Engineer: The target is the cytochrome b5 heme-binding domain-containing protein from Ramazzottius varieornatus.

Target sequence: MTSDGARMSKAEEQTFSWSEISQHTSANSLWVVVRDKTSPGSPLRVYDVTNFQKTHPGGHLILLKYAGTECSRAFAAVGHSKYAIKRMSQYRIGIAEADNVEPRK

Starting nanobody, numbered sequentially along the chain: EVQLVESGGGLVQAGGSLRLSCAASGFTVSTNFMTWYRQAPGKEREWVAAINPGGEIYYADSVKGRFTISRDNSKNTVYLQMNSLKPEDTAVYYCNVLVRGGYGRPEEYWGQGTQVTVSS

Co-folded model of the target and the binder:
Amino acid sequence: MTSDGARMSKAEEQTFSWSEISQHTSANSLWVVVRDKTSPGSPLRVYDVTNFQKTHPGGHLILLKYAGTECSRAFAAVGHSKYAIKRMSQYRIGIAEADNVEPRK
Amino acid sequence: EVQLVESGGGLVQAGGSLRLSCAASGFTVSTNFMTWYRQAPGKEREWVAAINPGGEIYYADSVKGRFTISRDNSKNTVYLQMNSLKPEDTAVYYCNVLVRGGYGRPEEYWGQGTQVTVSS
């Protein structure tokens, strides 16, 4: 099938596998995952922050260090403000496949 | 079973050189983000040098041009070559890895550290 984005119509909340997410660990393609505790179901949101570095060069290493991982705890521990996480919302590309936490369904 | 063992620290006079080694087991150094940190007495731990899976290398401004990070994948080892050492480089140096656990959970591991003392 085509490798381009031909199936973008209804897939704004695309689900990514951890196999795929883990490949995005470089300055040229940099994804991080942060759990959104403010939304129902506390989804794992995937952010493509490759271009975020243009506006926050001081945070560059932390993003590279946690690229391809779920970094909610790490961002909280280093004192990254909720403001920085809110500014990341424009880079949201989907959700990660759920871990094996007991769902409430 | 992830382990990091630093070695190569010691006492050296200012202007001298040391090479630190970080022997890793339980993971592959070439596919993980590897970082050297240091902590001087009374100071916060600070990053020094890093190498990511793609081979991109980063240095703190205070060591750029003097320190070189490298890895030897056949030995699963990361190195820090430290040249032109200054008394302010005196610290315990730690090797650090971030590995992916289940479902992308980061698991951070530290070595026990190796002391570097630079005398004037």
């Amino acid at each position: 099938m085509t490798s381009d984005g031909a199936r973008m119509s209804k897939a704004e909340e695309q689900t990514f596998s951890w196999s795929e997410i883990s490949q995005h660990t470089s300055a040229n393609s940099l994804w991080v995952v942060v759990r959104d505790k403010t939304s129902p179901g506390s989804p794992l949101r995937v952010y493509d922050v490759t271009n975020f570095q243009k506006t926050h060069p001081g945070g560059h290493l932390i993003l590279l260090k946690y690229a391809g991982t779920e970094c909610s705890r790490a961002f909280a521990a280093v004192g990254h403000s909720k403001y920085a996480i809110k500014r990341m919302s424009q880079y949201r590309i989907g959700i990660a496949e759920a871990d094996n936490v007991e769902p409430r369904k | 079973e992830v382990q990091l063992v630093e070695s190569g620290g010691g006492l050296v006079q200012a202007g001298g050189s040391l090479r630190l080694s970080c022997a890793a087991s339980g993971f592959t150094v070439s596919t993980n983000f590897m970082t050297w940190y240091r902590q001087a007495p009374g100071k916060e731990r600070e990053w020094v040098a890093a190498i990511n899976p793609g081979g991109e290398i980063y240095y703190a401004d205070s060591v750029k041009g003097r320190f070189t990070i490298s890895r030897d994948n056949s030995k699963n080892t990361v190195y820090l070559q430290m040249n032109s050492l200054k008394p302010e480089d005196t610290a315990v140096y730690y090797c650090n890895v971030l590995v992916r656990g289940g479902y992308g959970r980061p698991e951070e591991y530290w070595g026990q550290g190796t002391q570097v003392t630079v005398s004037s």

Analyst: All structures and binding outcomes here are computer predictions, not measurements.

Engineer: The first step is F33L+Y58F. Binder F33 in CDR1 lies against target L61, L64 and K65, and Y58 in CDR2 meets the same leucines. Could these swaps cost the binder some of its grip?

Analyst: Yes, the predicted grip loosens. Both new side chains lose target L61, while binder N96 loses its hydrogen bond to target K65, and binder R105 its salt bridge to target D99. The smaller pair may cover the leucines less well. The starting design remains our reference, the best so far.

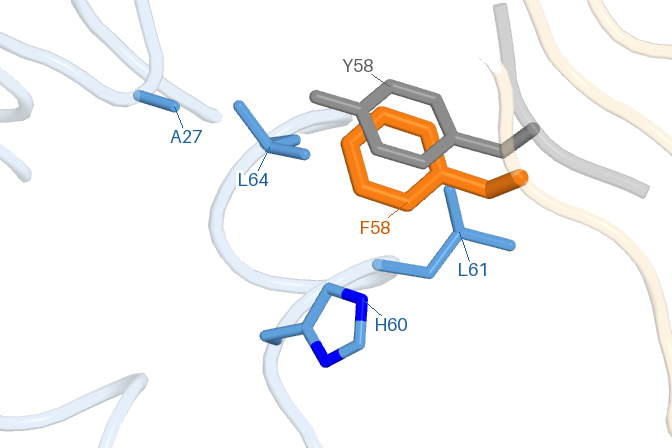
Y58F near target A27, H60, L61 and L64, with the old side chain gray, the new one orange and target residues blue. Each close-up shows one of several predicted models, with close polar atoms joined by dashes; the text goes by what most predictions agree on, which may be fewer bonds.

Engineer: In CDR3, G104 makes a backbone-to-backbone hydrogen bond with target E70, and R105 pairs with target D99. Assess whether G104D+R105G damages binding.

Analyst: It does; predicted binding suffers. D104 only grazes target R73, G105 has no lasting contact, and the binder shifts. Binder E56 lets go of target A27, and binder Y103 of target W18 and D99. Making the loop more negative plausibly suits this acidic region poorly.

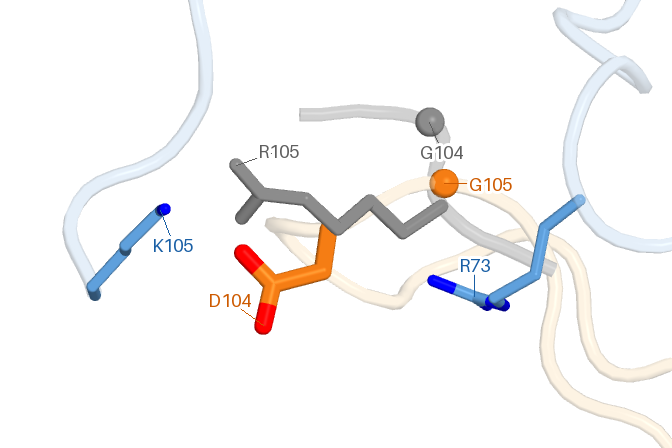
G104D+R105G near target R73 and K105, with the old binder laid onto the new pose.

Engineer: Binder Y103 in CDR3 rests on target W18, A98 and D99, beside the G104 link to target E70. If the binder carried Y103N+G104K, would binding get stronger?

Analyst: No, it is predicted to weaken instead. N103 keeps only target W18, K104 finds no stable partner, and the bonds from binder E56 and R105 disappear. Asparagine offers less surface than tyrosine, and glycine may allow a backbone shape that lysine resists.

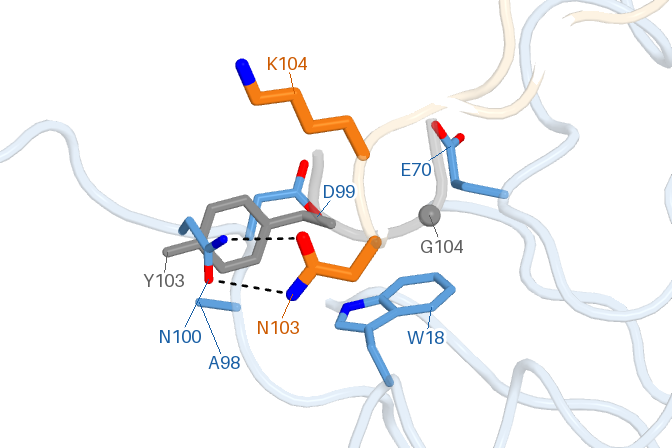
Y103N+G104K with target W18, E70, A98, D99 and N100.

Engineer: E56 in CDR2 hydrogen-bonds to the backbone of target A27, and Y103 covers target W18, A98 and D99. Indicate whether E56G+Y103W raises, lowers or preserves binding.

Analyst: It lowers predicted binding. G56 loses the bond, having no side chain to make it, and W103 moves to target V101, E102 and P103. Either the missing bond or the relocated ring could be responsible.

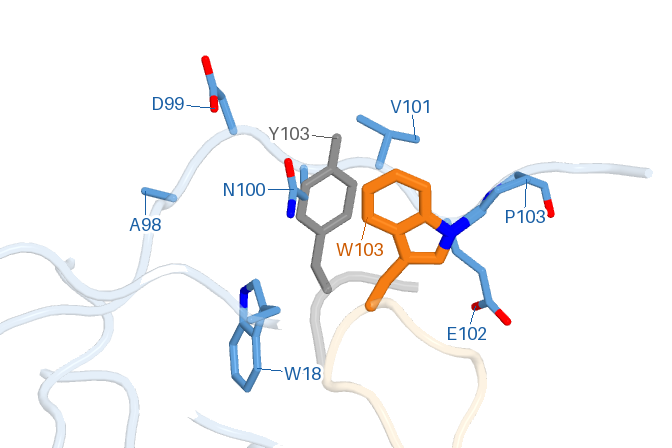
Y103W with target W18 and the stretch from A98 to P103.

Engineer: Binder Y58 contacts target L61 and L64, while Y103 sits on the target's W18 patch. Does Y58S+Y103L improve binding?

Analyst: No, it makes predicted binding worse. The binder cannot be placed reliably, so its new contacts are unknown. Removing aromatic rings from separate patches probably sacrifices packing.

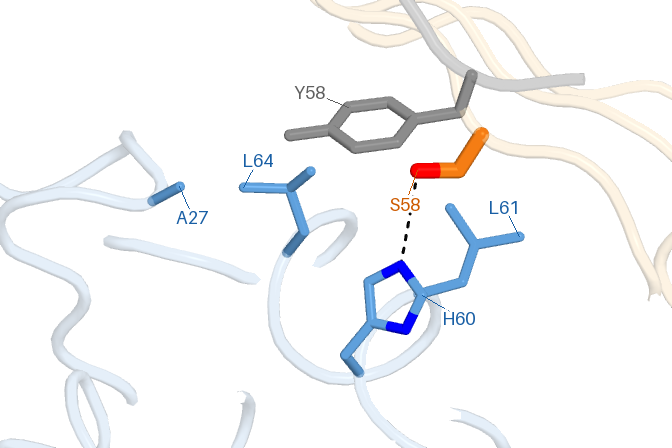
Y58S beside target A27, H60, L61 and L64.

Engineer: L98 in CDR3 lies against target K65 and Y66, and Y58 against the target's leucines. What would you anticipate from Y58T+L98Q?

Analyst: A large predicted decline, with no dependable bound arrangement. Both swaps put more polar side chains where the reference uses hydrophobic packing, which may explain it, though their effects cannot be separated.

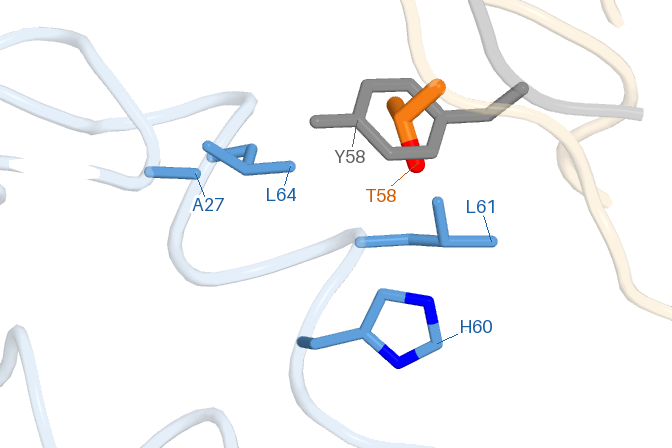
Y58T beside target A27, H60, L61 and L64.

Engineer: In CDR3, G102 has no regular target partner, while P106 touches target Y66, T69 and E70. Could G102S+P106W cost the binder some grip?

Analyst: No, the predicted grip tightens, and both swaps enter the reference. W106 spreads across target Y66, T69, R73 and A74, hydrogen-bonds to the backbone of target E70, and uses its own backbone to bond with target R73. Binder E108 also gains a hydrogen bond to target Y66. S102 stays unengaged, so the broad tryptophan ring is the likelier cause, although neither swap is tested alone.

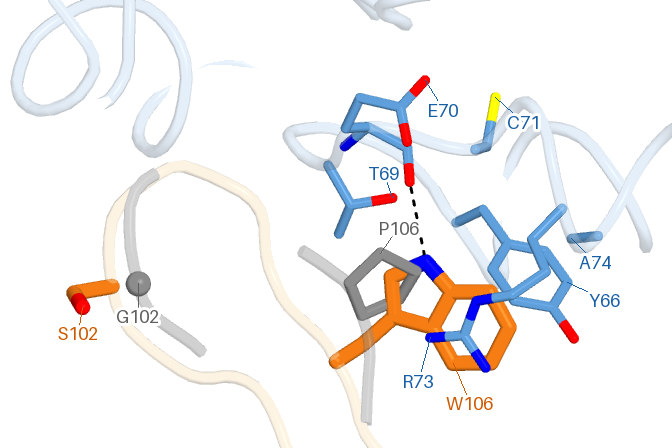
P106W+G102S with target Y66, T69, E70, C71, R73 and A74.

Engineer: In this reference, binder L98 meets target K65 and Y66, and Y103 meets target W18 and D99. Assess whether L98F+Y103R damages binding.

Analyst: It does; modelled binding suffers badly, and no trustworthy placement emerges. Phenylalanine might fit less neatly around target K65, or flexible arginine might substitute poorly for a ring despite the nearby acids. There are no contacts to settle it.

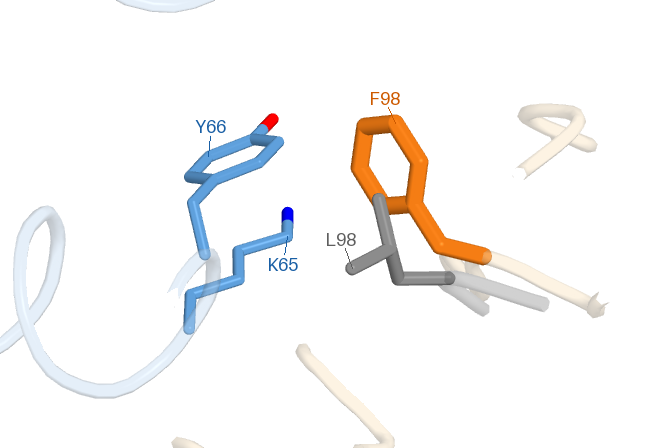
L98F near target K65 and Y66, with the variant laid onto the earlier design's pose.

Engineer: R100 in CDR3 now hydrogen-bonds to the backbones of target K65 and A67 and touches target T69. G104 still bonds to target E70. Would binding get stronger with R100Y+G104R?

Analyst: No, it is expected to weaken sharply, and the binder's position becomes uncertain. Aspartate, lysine and now arginine at binder position 104 all accompany declines. That suggests the loop favors glycine there, though each comes with another swap.

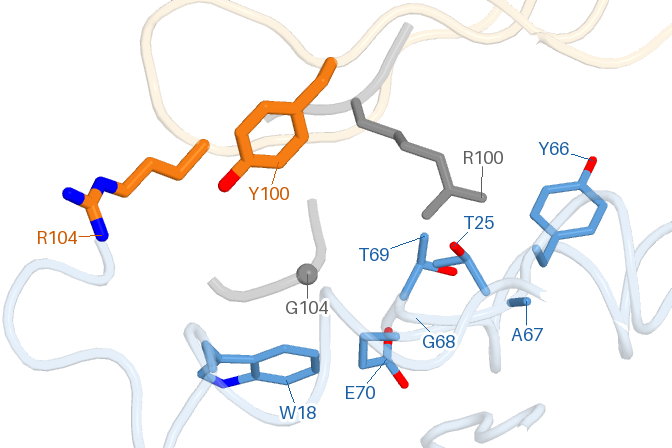
R100Y+G104R overlaid on the earlier design's pose, near target W18, T25 and Y66 through E70.

Engineer: Binder Y103 touches target W18 and D99, while W106 engages target Y66, T69, E70, R73 and A74. Does Y103W+W106F raise, lower or preserve binding?

Analyst: It roughly preserves predicted binding, so the reference stays. W103 contacts target W18 and E97 through N100, and hydrogen-bonds to target E102. F106 keeps only target Y66 and T69, without the hydrogen bonds. A gain at 103 may offset a loss at 106. W103 sits differently here than in E56G+Y103W, so its value may depend on the rest of the binder.

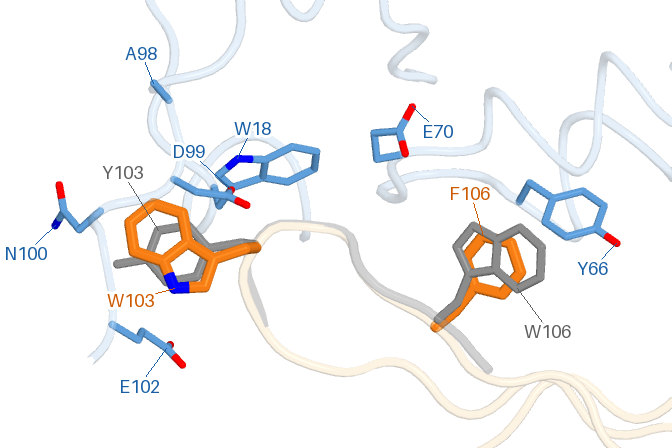
W106F+Y103W with target W18, Y66, E70, A98, D99, N100 and E102.

Engineer: Binder F33 covers target L61, L64 and K65, and Y103 lies by target W18 and D99. Does F33W+Y103M improve binding?

Analyst: No, predicted binding is much worse, with no reliable geometry to inspect. Tryptophan may be too bulky against the target helix, while methionine gives up the flat ring at 103.

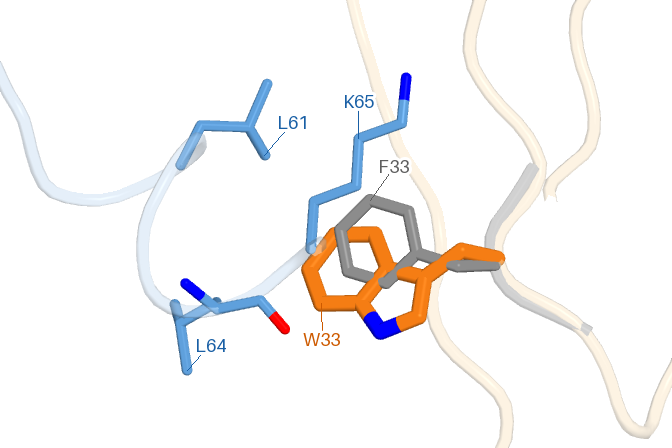
F33W near target L61, L64 and K65, superimposed on the earlier design's pose.

Engineer: T35 in CDR1 just brushes target K65, and L98 rests against target K65 and Y66. What outcome would you anticipate for T35P+L98N?

Analyst: A steep decline in computed binding, leaving the complex unresolved. Proline removes a backbone hydrogen-bond donor and could disturb the nanobody's strand. Asparagine also lacks the greasy surface leucine offers to the target's lysine stem and tyrosine ring.

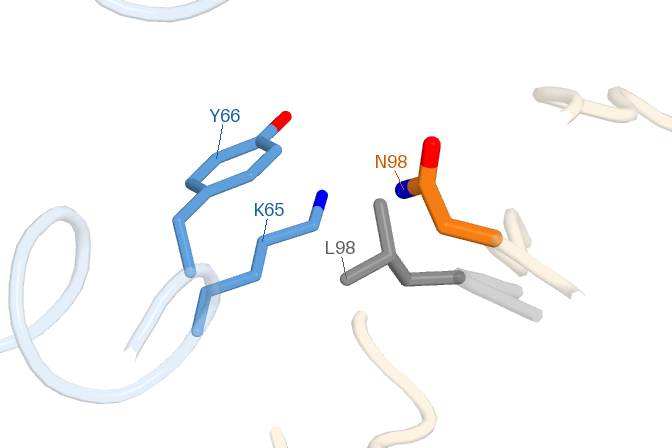
L98N near target K65 and Y66, superimposed on the earlier design's pose.

Engineer: A50 in CDR2 has only glancing contact with target L61. E108 in CDR3 forms a salt bridge with target K65 and a hydrogen bond with target Y66. Could A50G+E108R cost some grip?

Analyst: Yes, the predicted grip loosens greatly, and the new contacts cannot be assigned. Arginine puts a positive charge where glutamate complements target K65, so repulsion is a reasonable suspicion. Glycine at 50 might also make the binder's strand less stable.

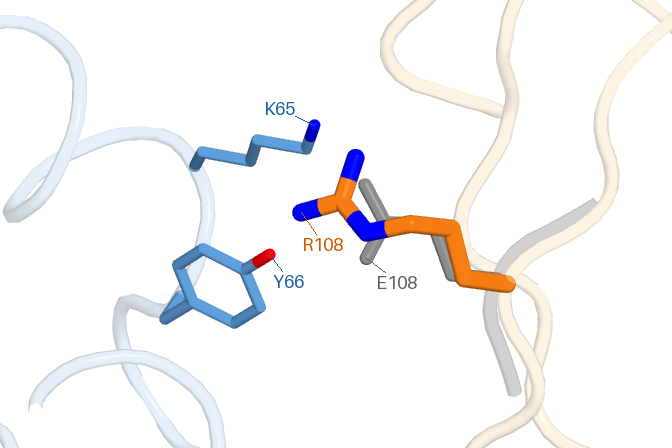
E108R beside target K65 and Y66, laid onto the earlier design's pose.

Engineer: Binder F33 sits on target L61, L64 and K65, and Y103 on target W18 and D99. Assess whether F33Y+Y103H damages binding.

Analyst: It does; predicted binding suffers heavily, and no convincing placement remains. Both positions stay aromatic, so a ring alone seems insufficient. The added hydroxyl at 33 may be awkward beside the target's leucines, or the smaller, more polar histidine may pack poorly.

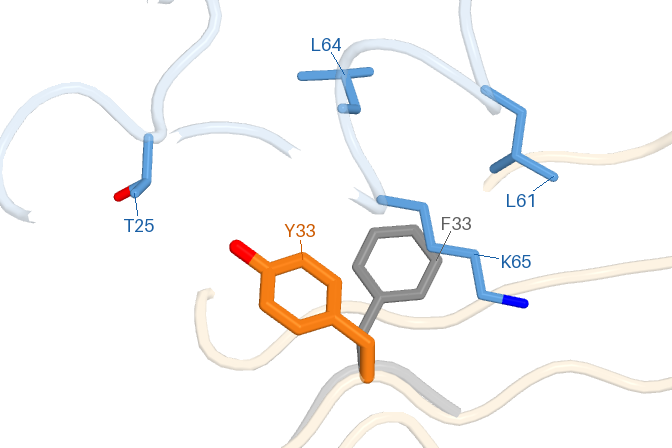
F33Y with target T25, L61, L64 and K65, laid onto the earlier design's pose.

Engineer: Binder R100 bonds to the backbones of target K65 and A67 and leans on target T69. E107, also in CDR3, has no consistent target contact. With R100V+E107S, would binding get stronger?

Analyst: Yes, it is predicted to strengthen, and both swaps join the reference. V100 keeps target T69 but loses the hydrogen bonds, and S107 remains unengaged, so the contacts do not explain the gain. Perhaps compact valine costs less to hold in place than arginine, but either swap could matter.

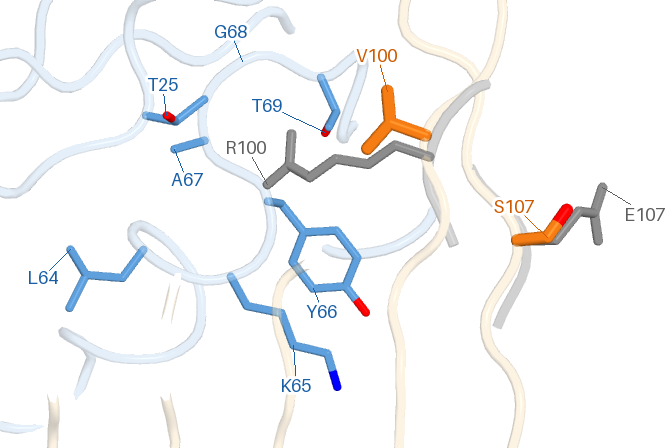
R100V+E107S with target T25 and L64 through T69.

Engineer: Binder F33 contacts target L61, L64 and K65, and L98 contacts target K65 and Y66. Indicate whether F33L+L98F raises, lowers or preserves binding.

Analyst: It lowers predicted binding greatly, so neither swap is kept. L33 retains only target K65, while F98 keeps the old partners. Binder N96 loses its bond to target K65, and W106 slips off target T69. As in the first step, leucine at 33 seems to cover the helix less fully, and the extra bulk at 98 may disturb its neighbors.

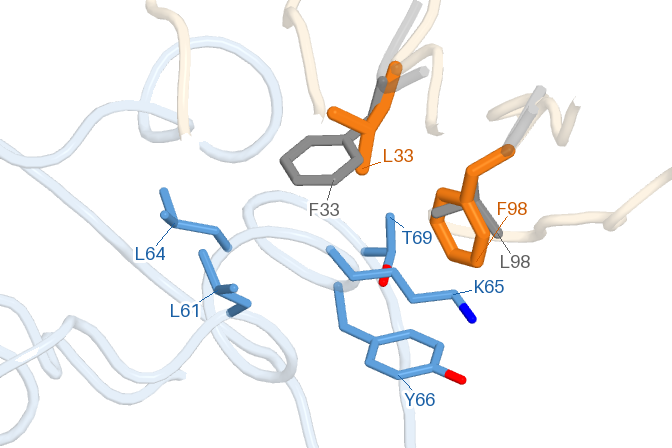
L98F+F33L with target L61, L64, K65, Y66 and T69.

Engineer: Which design comes out best overall?

Analyst: The one carrying R100V+G102S+P106W+E107S. Its predicted binding is far better than the start's, with moderate confidence in the modelled interface.

Final sequence: EVQLVESGGGLVQAGGSLRLSCAASGFTVSTNFMTWYRQAPGKEREWVAAINPGGEIYYADSVKGRFTISRDNSKNTVYLQMNSLKPEDTAVYYCNVLVVGSYGRWSEYWGQGTQVTVSS

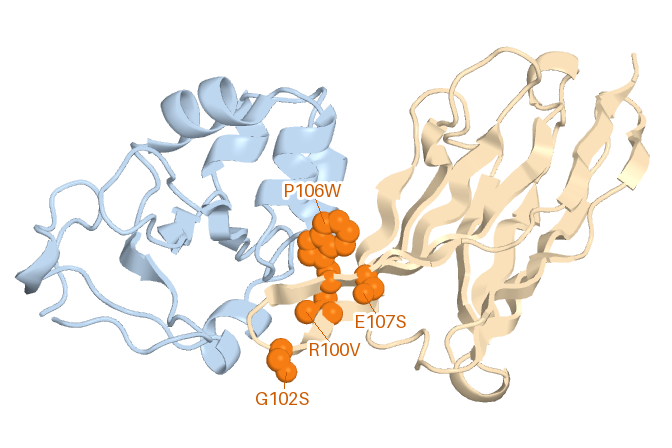
The whole final complex, with the target pale blue, the binder pale orange and side chains that differ from the start as orange spheres.

Engineer: What does this target want from a binder?

Analyst: The predictions favor hydrophobic cover for target L61 and L64, supplied by binder F33, Y58 and framework W47. Target K65 is held by packing from binder F33 and L98, hydrogen bonds from Y37 and N96, and the negative charge of E108. Binder E56 adds a bond to the backbone of target A27.

In CDR3, they favor tryptophan at 106 reaching target R73 and A74, glycine at 104 against target E70, a large aromatic at 103 by target W18, and positive R105 opposite target D99. Valine suffices at 100, and the serines at 102 and 107 have no clear contact role.

They disfavor replacing binder F33 or L98, shrinking Y58, putting charge at 104, or reversing the charge at 108. Since every step pairs swaps, each single-position preference remains an inference.